Designing an antibody against a mercuric ion binding protein

The target is a mercuric ion binding protein from Acetobacteraceae, or possibly one domain of it. Its site spans helices and neighbouring loops and strands.

Target sequence: MKPITRLAAALGLVLATGTMASAAEQMATLEVQNVSCVTCAPIVKRTLTRVPGVSRVAVTEGNGTATATVTFDTAKADVAALVQATTNAGFPSRAVQ

Starting antibody Fv: VH: QVQLVQSGAEVKKPGSSVKVSCKASGGTFRNYNISWVRQAPGQGLEWMGWIIVIADFTNYAQKFQGRVIITADESSNTAYMELNSLKSEDTAVYYCAKSQPMYDSDTGEYDYVPLAIWGQGTMVTVSS VL: DIVLTQTPLSLPVSLGDQASISCRSSQSLVDSNGNTVLHWYLQKPGQSPKLLIYKVSNRFSGVPDRFSGSGSGTDFTLKISRVEAEDLGVYFCSQDVPFRPITFGAGTKLELK

A model of the two together, with the target as the first chain:
Amino acid sequence: MKPITRLAAALGLVLATGTMASAAEQMATLEVQNVSCVTCAPIVKRTLTRVPGVSRVAVTEGNGTATATVTFDTAKADVAALVQATTNAGFPSRAVQ
Amino acid sequence: QVQLVQSGAEVKKPGSSVKVSCKASGGTFRNYNISWVRQAPGQGLEWMGWIIVIADFTNYAQKFQGRVIITADESSNTAYMELNSLKSEDTAVYYCAKSQPMYDSDTGEYDYVPLAIWGQGTMVTVSS
Amino acid sequence: DIVLTQTPLSLPVSLGDQASISCRSSQSLVDSNGNTVLHWYLQKPGQSPKLLIYKVSNRFSGVPDRFSGSGSGTDFTLKISRVEAEDLGVYFCSQDVPFRPITFGAGTKLELK
């Protein structure tokens, strides 16, 4: 007389598997060069934000450089597109691990 | 094989304005930085300013600040340079030029050259 | 602004000669990455400038190997090992130190004797 207990366990497993559909986004970290003016970091942020598929950009300035953390939809963008965008804007960059 | 094609020659009166167009073909226009450079007859080259198309960010040489407006229209792949309050000394050929990333095989990274590919030039003559 | 001084301003040559053009900068052209952002252009009569050499010594696509660039610090040289008729025109050096005004040398006219 335990059929109800087995149904509750099956529902728990179904709910856990339903959350796996969201894995299209990725985060990349770029080291960005030529960030040597008061407007440079805002330009880098705006440049990366306008790449199709980018949802979040955080830019932290260093000494003549910056670190950009970029969250993006892998169906629309890749790391090469992010590097190309900053490089084309006059801010050569590379991905870092 | 990116080409930049500029609008035709113009004759203007002092105090008027001119707007020169620069249409890009090939490549992805929003990825370009477009500079404007002028050359008075028999003279050297003078950088006027640039636009970072994707960022919609402009920077102007101090000499032209307040007189020049550089814009871009992504829907037509065209950059524009407008020069206001024209004087006879503004008589020149006006060039657009685009940036080019350059692959560095030694580092495996891209470099950047701001004036890599040039348009054919637009003669602007300012006379009364 | 960074001043670029070219010498000579006029360089008469015969076809087949070696030619050498100098560009001196008023200050360092080294960017924050250690790149020296000095470039060379050729403007043939009636044409727009064309990029020849970027970052001191790198030949742009389609530029013949008779063109070479060298230099460091503030002193730079463009050499043409064997001048051809298509090489005649005005040569400009240029710098684009990041986020400073782009400037050019006054030009060197390479012309027949």
């Amino acid at each position: 007389m335990k059929p109800i207990t087995r149904l509750a366990a099956a529902l728990g497993l179904v709910l856990a598997t339903g959350t796996m559909a969201s894995a299209a986004e990725q985060m990349a970290t770029l080291e960005v060069q030529n960030v040597s003016c008061v407007t440079c970091a805002p330009i880098v942020k705006r440049t990366l934000t306008r790449v199709p598929g980018v949802s979040r950009v955080a830019v932290t300035e260093g000494n003549g450089t910056a670190t950009a953390t970029v969250t993006f939809d892998t169906a629309k963008a890749d790391v090469a597109a992010l590097v190309q965008a900053t490089t084309n804007a006059g801010f050569p960059s590379r991905a870092v691990q | 094989q990116v080409q930049l094609v500029q609008s035709g020659a113009e004759v203007k009166k002092p105090g008027s304005s001119v707007k020169v167009s620069c249409k890009a073909s090939g490549g992805t226009f929003r990825n370009y930085n477009i500079s404007w450079v002028r050359q008075a007859p028999g003279q050297g080259l003078e950088w006027m300013g640039w636009i970072i198309v994707i960022a919609d960010f402009t920077n102007y040489a101090q000499k032209f600040q307040g007189r020049v407006i550089i814009t871009a229209d992504e829907s037509s792949n065209t950059a524009y340079m407008e020069l206001n309050s024209l004087k006879s000394e503004d008589t020149a050929v006006y060039y657009c030029a685009k940036s080019q990333p350059m692959y560095d095989s030694d580092t495996g990274e891209y470099d950047y050259v701001p004036l890599a590919i040039w348009g054919q030039g637009t003669m602007v003559t300012v006379s009364s | 602004d960074i001043v670029l001084t070219q010498t000579p301003l006029s360089l008469p040559v015969s076809l087949g000669d070696q030619a050498s053009i100098s560009c001196r900068s008023s200050q360092s052209l080294v960017d924050s990455n250690g790149n020296t952002v000095l470039h060379w252009y050729l403007q043939k009569p009636g044409q727009s400038p064309k990029l020849l050499i970027y970052k001191v010594s790198n030949r742009f696509s389609g530029v013949p190997d008779r063109f070479s660039g060298s230099g460091s610090g503030t002193d730079f040289t463009l050499k043409i090992s064997r001048v051809e008729a298509e090489d005649l025109g005005v040569y400009f050096c240029s710098q684009d130190v990041p986020f400073r005004p782009i400037t050019f040398g006054a030009g060197t006219k390479l012309e027949l004797k």

Every structure and outcome here comes from computation, not measurement. Antibody residues are marked HC (heavy chain) or LC (light chain) and numbered sequentially along each chain; unmarked residues are the target's. Each variant is compared with the parent sequence, the best design so far, and its mutations carry forward only if it replaces that parent.

Q: HC I52 contacts A89, HC P101 contacts N88, and LC N33 contacts Q33. What do HC I52->M, HC P101->S and LC N33->Q do?

A: The variant is a poorer predicted binder. The methionine keeps A89, the serine hydrogen-bonds to N88, and the glutamine also reaches P92, so the contacts do not explain the loss.

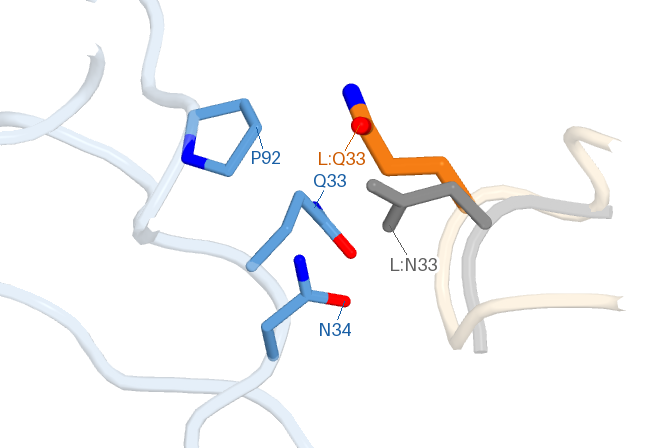
LC N33->Q near Q33, N34 and P92, with the old side chain gray, the new one orange and target residues blue. Here and below, any dashes link polar atoms that lie close in one sampled model; the text counts only contacts that most of the models share.

Q: HC N31 grazes Q84 and N88, HC A55's backbone hydrogen-bonds to R46, and LC F99 rests against C37, C40 and F91. What about HC N31->T, HC A55->W and LC F99->Y?

A: They are predicted to weaken binding greatly. No reliable complex emerges, leaving the new contacts unknown.

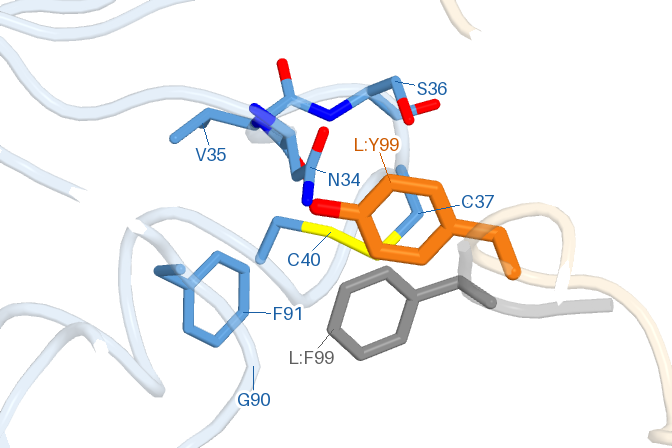
LC F99->Y, overlaid on the parent's pose, near C37, C40 and F91.

Q: What if HC I52->M, beside A89, joins HC P101->Y, beside N88, and LC F99->V, at the cysteines?

A: This is a far poorer predicted binder, with no dependable placement. Valine may be too small to cover the nonpolar cysteine patch.

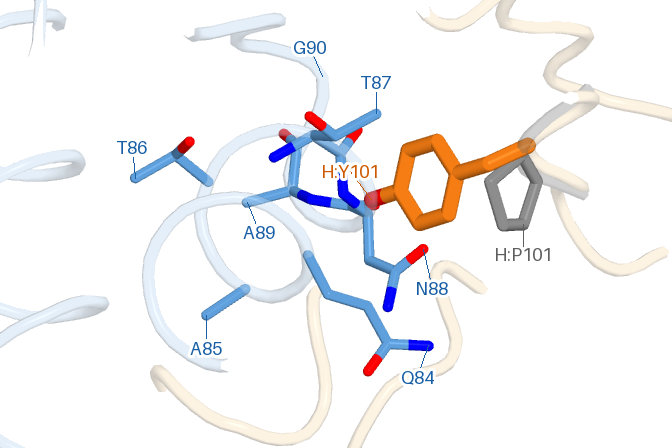
HC P101->Y, overlaid on the parent's pose, near T87 and N88.

Q: HC N33 hydrogen-bonds to the backbone of N88 and A89, and HC F57 contacts I43. How do HC N33->Q and HC F57->V fare with LC F99->W at the cysteines?

A: They are predicted to impair binding severely, and the pose is uncertain. Backbone hydrogen bonds need precise spacing, which the longer glutamine may upset.

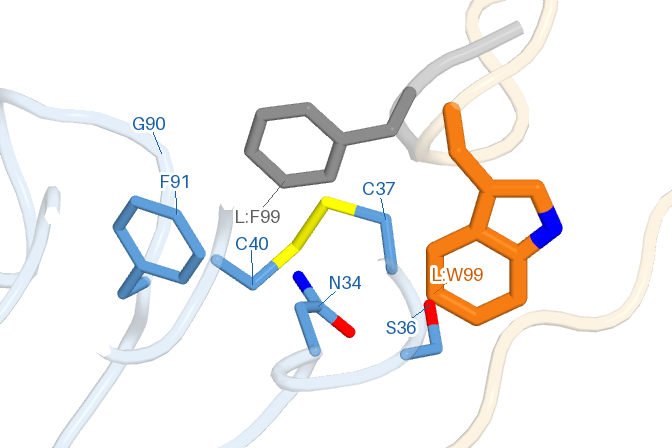
LC F99->W, overlaid on the parent's pose, near C37, C40 and F91.

Q: HC A55 bonds to R46, and LC P98 lies against N34. What follows from HC A55->G and LC P98->E?

A: The variant is predicted to bind much more weakly and lacks a convincing pose. Both mutations free the backbone, perhaps loosening CDR-H2 and CDR-L3.

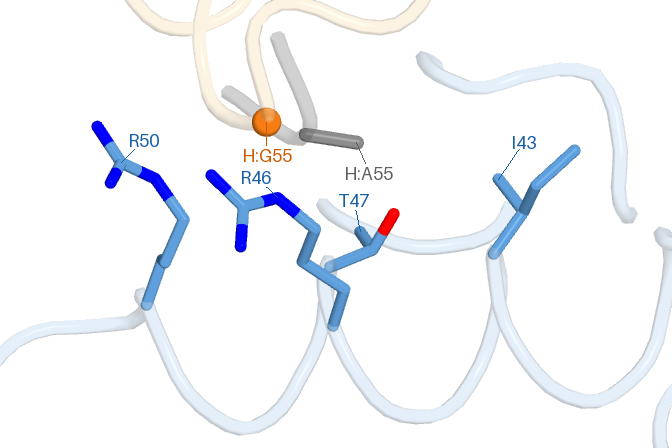
HC A55->G, overlaid on the parent's pose, near R46 and R50.

Q: HC A55 meets R46, HC F57 meets I43, and HC Y112 meets N88 and G90. What do HC A55->S, HC F57->Y and HC Y112->F do, each adding or removing a hydroxyl?

A: They are predicted to be very damaging. Those contacts all survive, the serine also leans on R46 and T47, and a like-charge approach between HC R30 and R50 disappears. None of this explains the outcome.

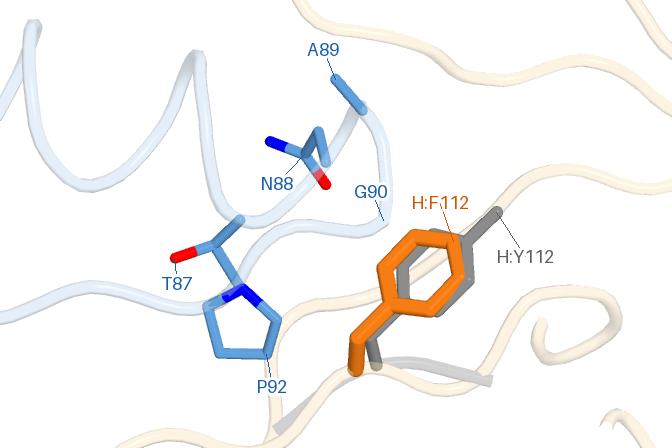
HC Y112->F near N88 and G90.

Q: HC I54 sits against T47, R50 and V51, and HC N33 holds the target backbone. What about HC N33->Y with HC I54->E?

A: The pair is predicted to weaken binding sharply, leaving no trustworthy pose. Glutamate could complement R50, but its charge may sit badly against T47 and V51.

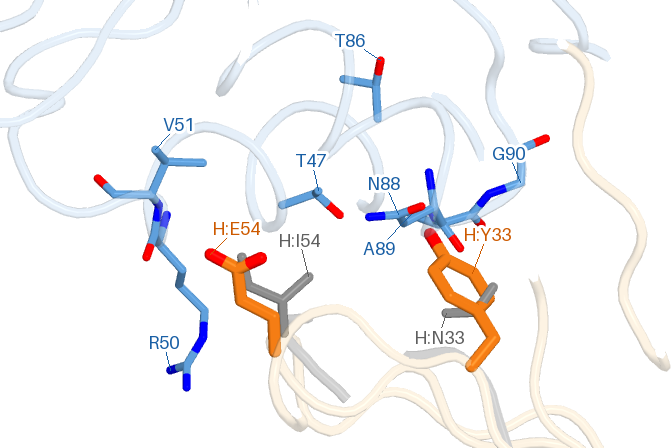
HC I54->E and HC N33->Y, overlaid on the parent's pose, near T47, R50, V51 and A89.

Q: LC S32 hydrogen-bonds to N34. How does LC S32->A fare with HC N31->G, near N88, and HC I54->Y, at R50 and V51?

A: The result is a much poorer predicted binder of uncertain orientation. Alanine cannot make serine's side-chain hydrogen bond, and tyrosine may crowd the helix.

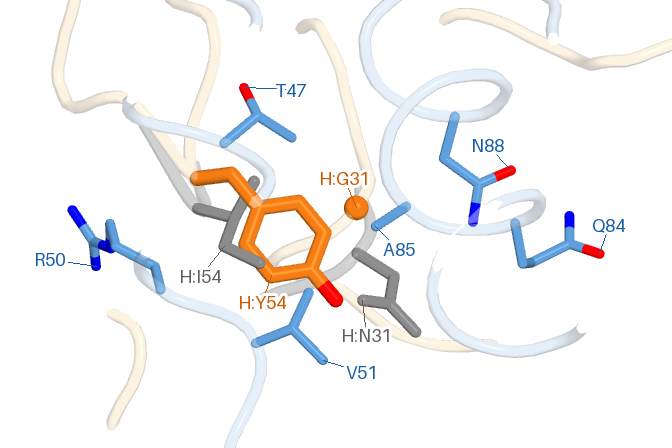
HC I54->Y and HC N31->G near R50, V51, Q84 and N88.

Q: HC I52 contacts A89, HC D111 skims T87, and LC P98 contacts N34. What happens with HC I52->R, HC D111->Y and LC P98->T?

A: They are predicted to impair binding greatly, and the complex is unresolved. A long, charged arginine may suit the small, nonpolar A89 poorly.

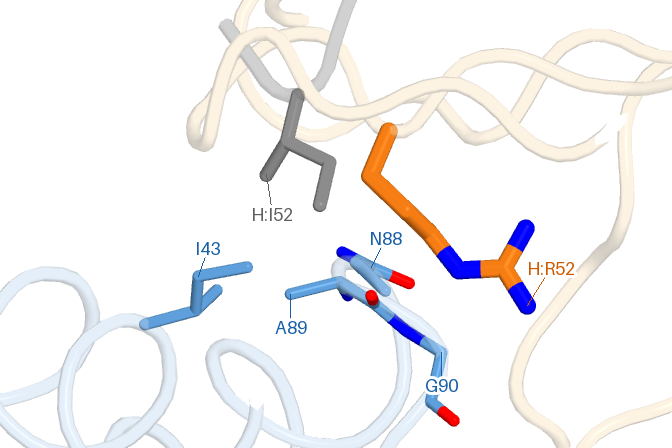
HC I52->R near I43 and A89.

Q: What if HC A55->G, at R46, accompanies LC S32->R and LC P98->G, both at N34?

A: The variant is predicted to bind far more weakly, without a credible pose. Two new glycines may make the loops too flexible.

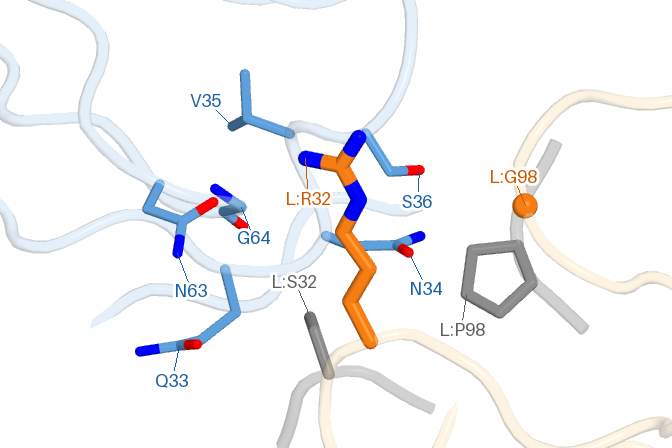
LC S32->R and LC P98->G near N34, S36 and G64.

Q: HC I52 meets A89, HC I54 meets T47, R50 and V51, and LC D31 brushes N34. What do HC I52->Y, HC I54->S and LC D31->S do?

A: They are predicted to be highly damaging. No reliable pose shows why, though serine may surrender too much nonpolar surface.

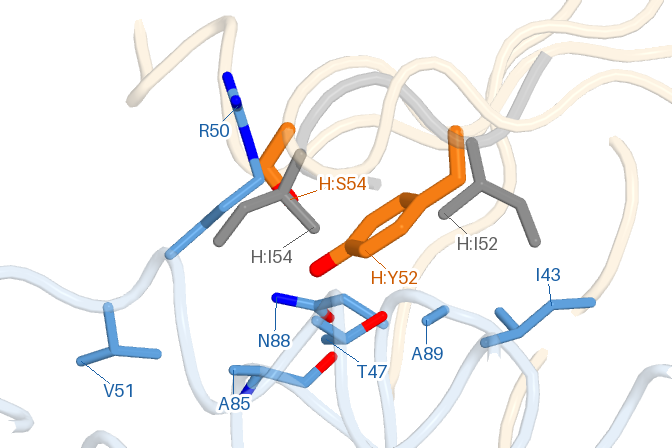
HC I54->S and HC I52->Y, overlaid on the parent's pose, near T47, V51 and A89.

Q: In CDR-H3, HC S99 grazes N88, HC D104 has no lasting contact, and HC D111 skims T87. What about HC S99->R, HC D104->N and HC D111->E?

A: This is a better predicted binder and becomes the parent sequence. The arginine only brushes N88 and G90, the glutamate grazes Q33 and P92, and the asparagine stays clear. Contacts explain little; reduced negative charge or altered loop shape may help.

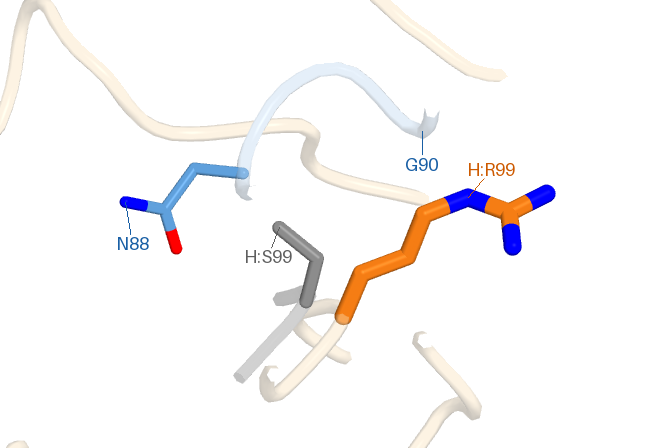
HC S99->R near N88 and G90.

Q: HC F57 contacts I43, LC S32 now grazes G64, and LC N33 meets Q33 and hydrogen-bonds to N34. What follows from HC F57->W, LC S32->Y and LC N33->L?

A: They are predicted to be tolerated, with no gain, so the parent sequence stays. Tryptophan adds T39, P42 and R46, tyrosine reaches S36, N63 and G64, and leucine meets Q33 and P92. Losing the bond to N34 may offset the wider contact.

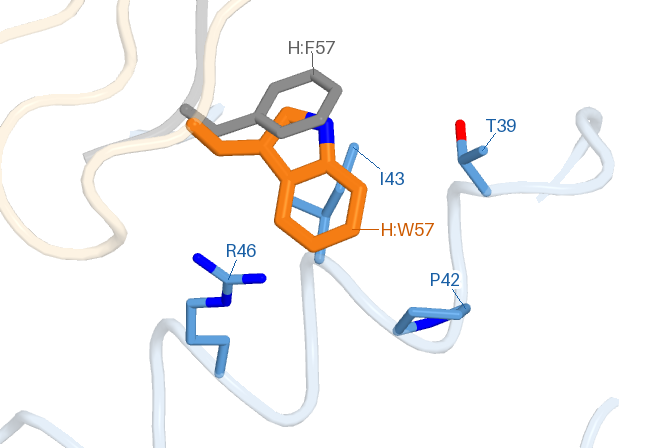
HC F57->W near T39, P42, I43 and R46.

Q: HC E109 lies against R94, and HC E111 grazes Q33 and P92. What do HC E109->Y and the reversion HC E111->D do?

A: They are predicted to strengthen binding greatly, giving a new parent sequence. The tyrosine spreads across P92, S93 and R94, while the aspartate only skims P92. A broad ring plausibly suits this proline and adjoining strand, although neither mutation is tested alone.

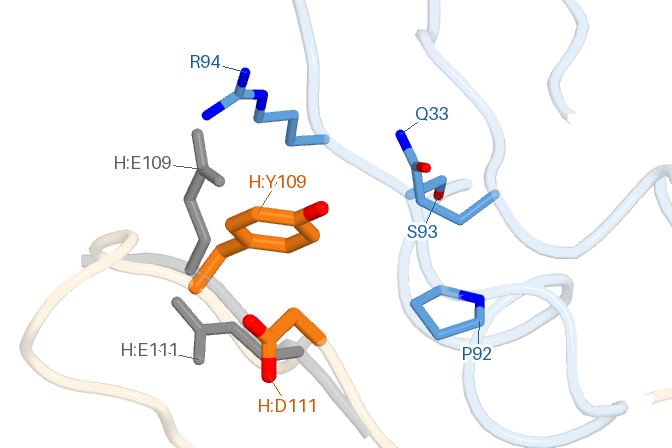
HC E109->Y and HC E111->D near Q33, P92, S93 and R94.

Q: HC Y32 brushes N88, HC Y109 covers P92 to R94, and LC I102 has no lasting contact. How do HC Y32->F, HC Y109->F and LC I102->T fare?

A: Predicted binding is about unchanged, and the parent sequence stays. HC F109 keeps only R94, while the other positions behave as before. Both tyrosine hydroxyls seem dispensable in this combination.

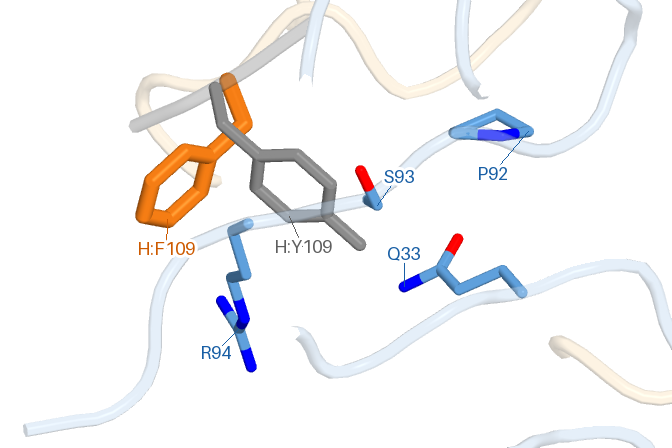
HC Y109->F near P92, S93 and R94.

Q: HC R99 grazes N88 and G90, HC Y109 covers P92 to R94, and HC V113 contacts T87, G90 and P92. What about HC R99->M, HC Y109->L and HC V113->A?

A: The variant is predicted to bind much more weakly. The leucine and alanine lose hold of the target, the methionine merely skims it, and HC N33 loses its bond to A89. The smaller side chains probably leave this surface poorly covered.

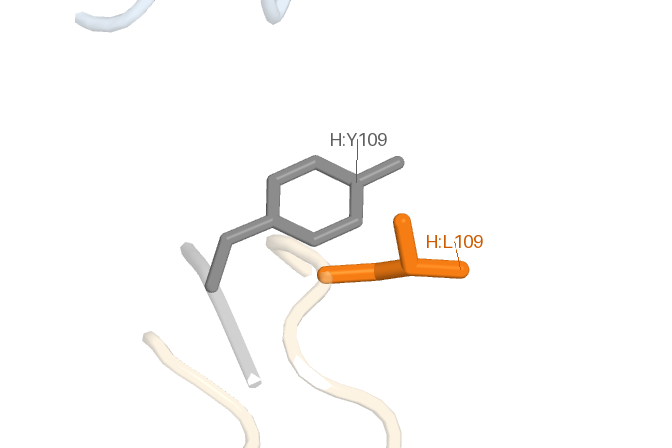
HC Y109->L, with the parent overlaid on the new pose and no target residue near enough to draw.

Q: What if HC Y109->F, over P92 to R94, comes with LC V37->A, at a position without lasting target contact?

A: The pair is predicted to be very damaging. The phenylalanine keeps the tyrosine's contacts and adds E31 and Q33, but HC N33, HC P101 and HC V113 each lose some packing. Since HC Y109->F is tolerated in another combination, the alanine, still away from the target, may remove internal support for the loops.

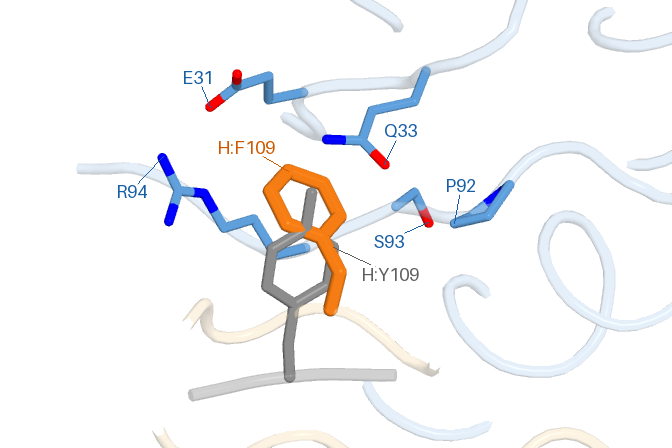
HC Y109->F near E31, Q33, P92, S93 and R94.

The best design carries HC S99->R, HC D104->N and HC E109->Y. It is a far better predicted binder than the start, with a confidently modelled interface.

Final sequence: VH: QVQLVQSGAEVKKPGSSVKVSCKASGGTFRNYNISWVRQAPGQGLEWMGWIIVIADFTNYAQKFQGRVIITADESSNTAYMELNSLKSEDTAVYYCAKRQPMYNSDTGYYDYVPLAIWGQGTMVTVSS VL: DIVLTQTPLSLPVSLGDQASISCRSSQSLVDSNGNTVLHWYLQKPGQSPKLLIYKVSNRFSGVPDRFSGSGSGTDFTLKISRVEAEDLGVYFCSQDVPFRPITFGAGTKLELK

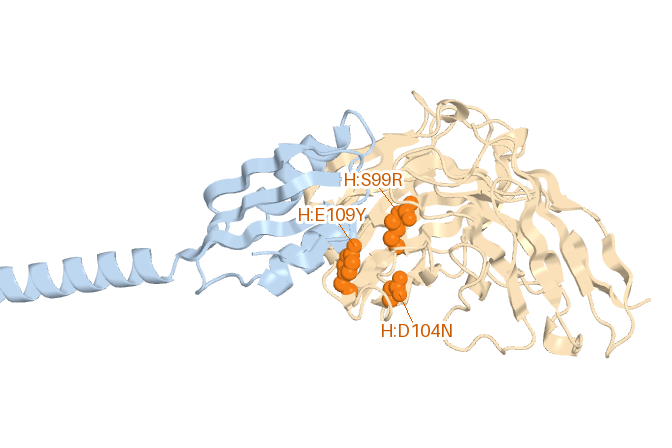
The final complex, with the target pale blue, the binder pale orange and side chains that differ from the start as orange spheres.

The predictions favor an aromatic ring at HC 109 over P92 to R94, with HC V113 and HC P101 covering the surface around T87. They favor keeping the short amide of HC N33 at the A89 backbone, and nonpolar HC I52, HC I54 and HC F57 against the helices, with small HC A55 bonding through its backbone to R46 and R50. In the light chain, LC F99 covers the cysteines and F91, while LC N33 and LC P98 hold N34.

The predictions discourage glycines in the contact loops, charge or bulk at HC 52 and HC 54, replacing LC F99, and shrinking HC V113 or LC V37. Because the mutations come in groups, these preferences are inferences, and extra contacts alone do not ensure better predicted binding.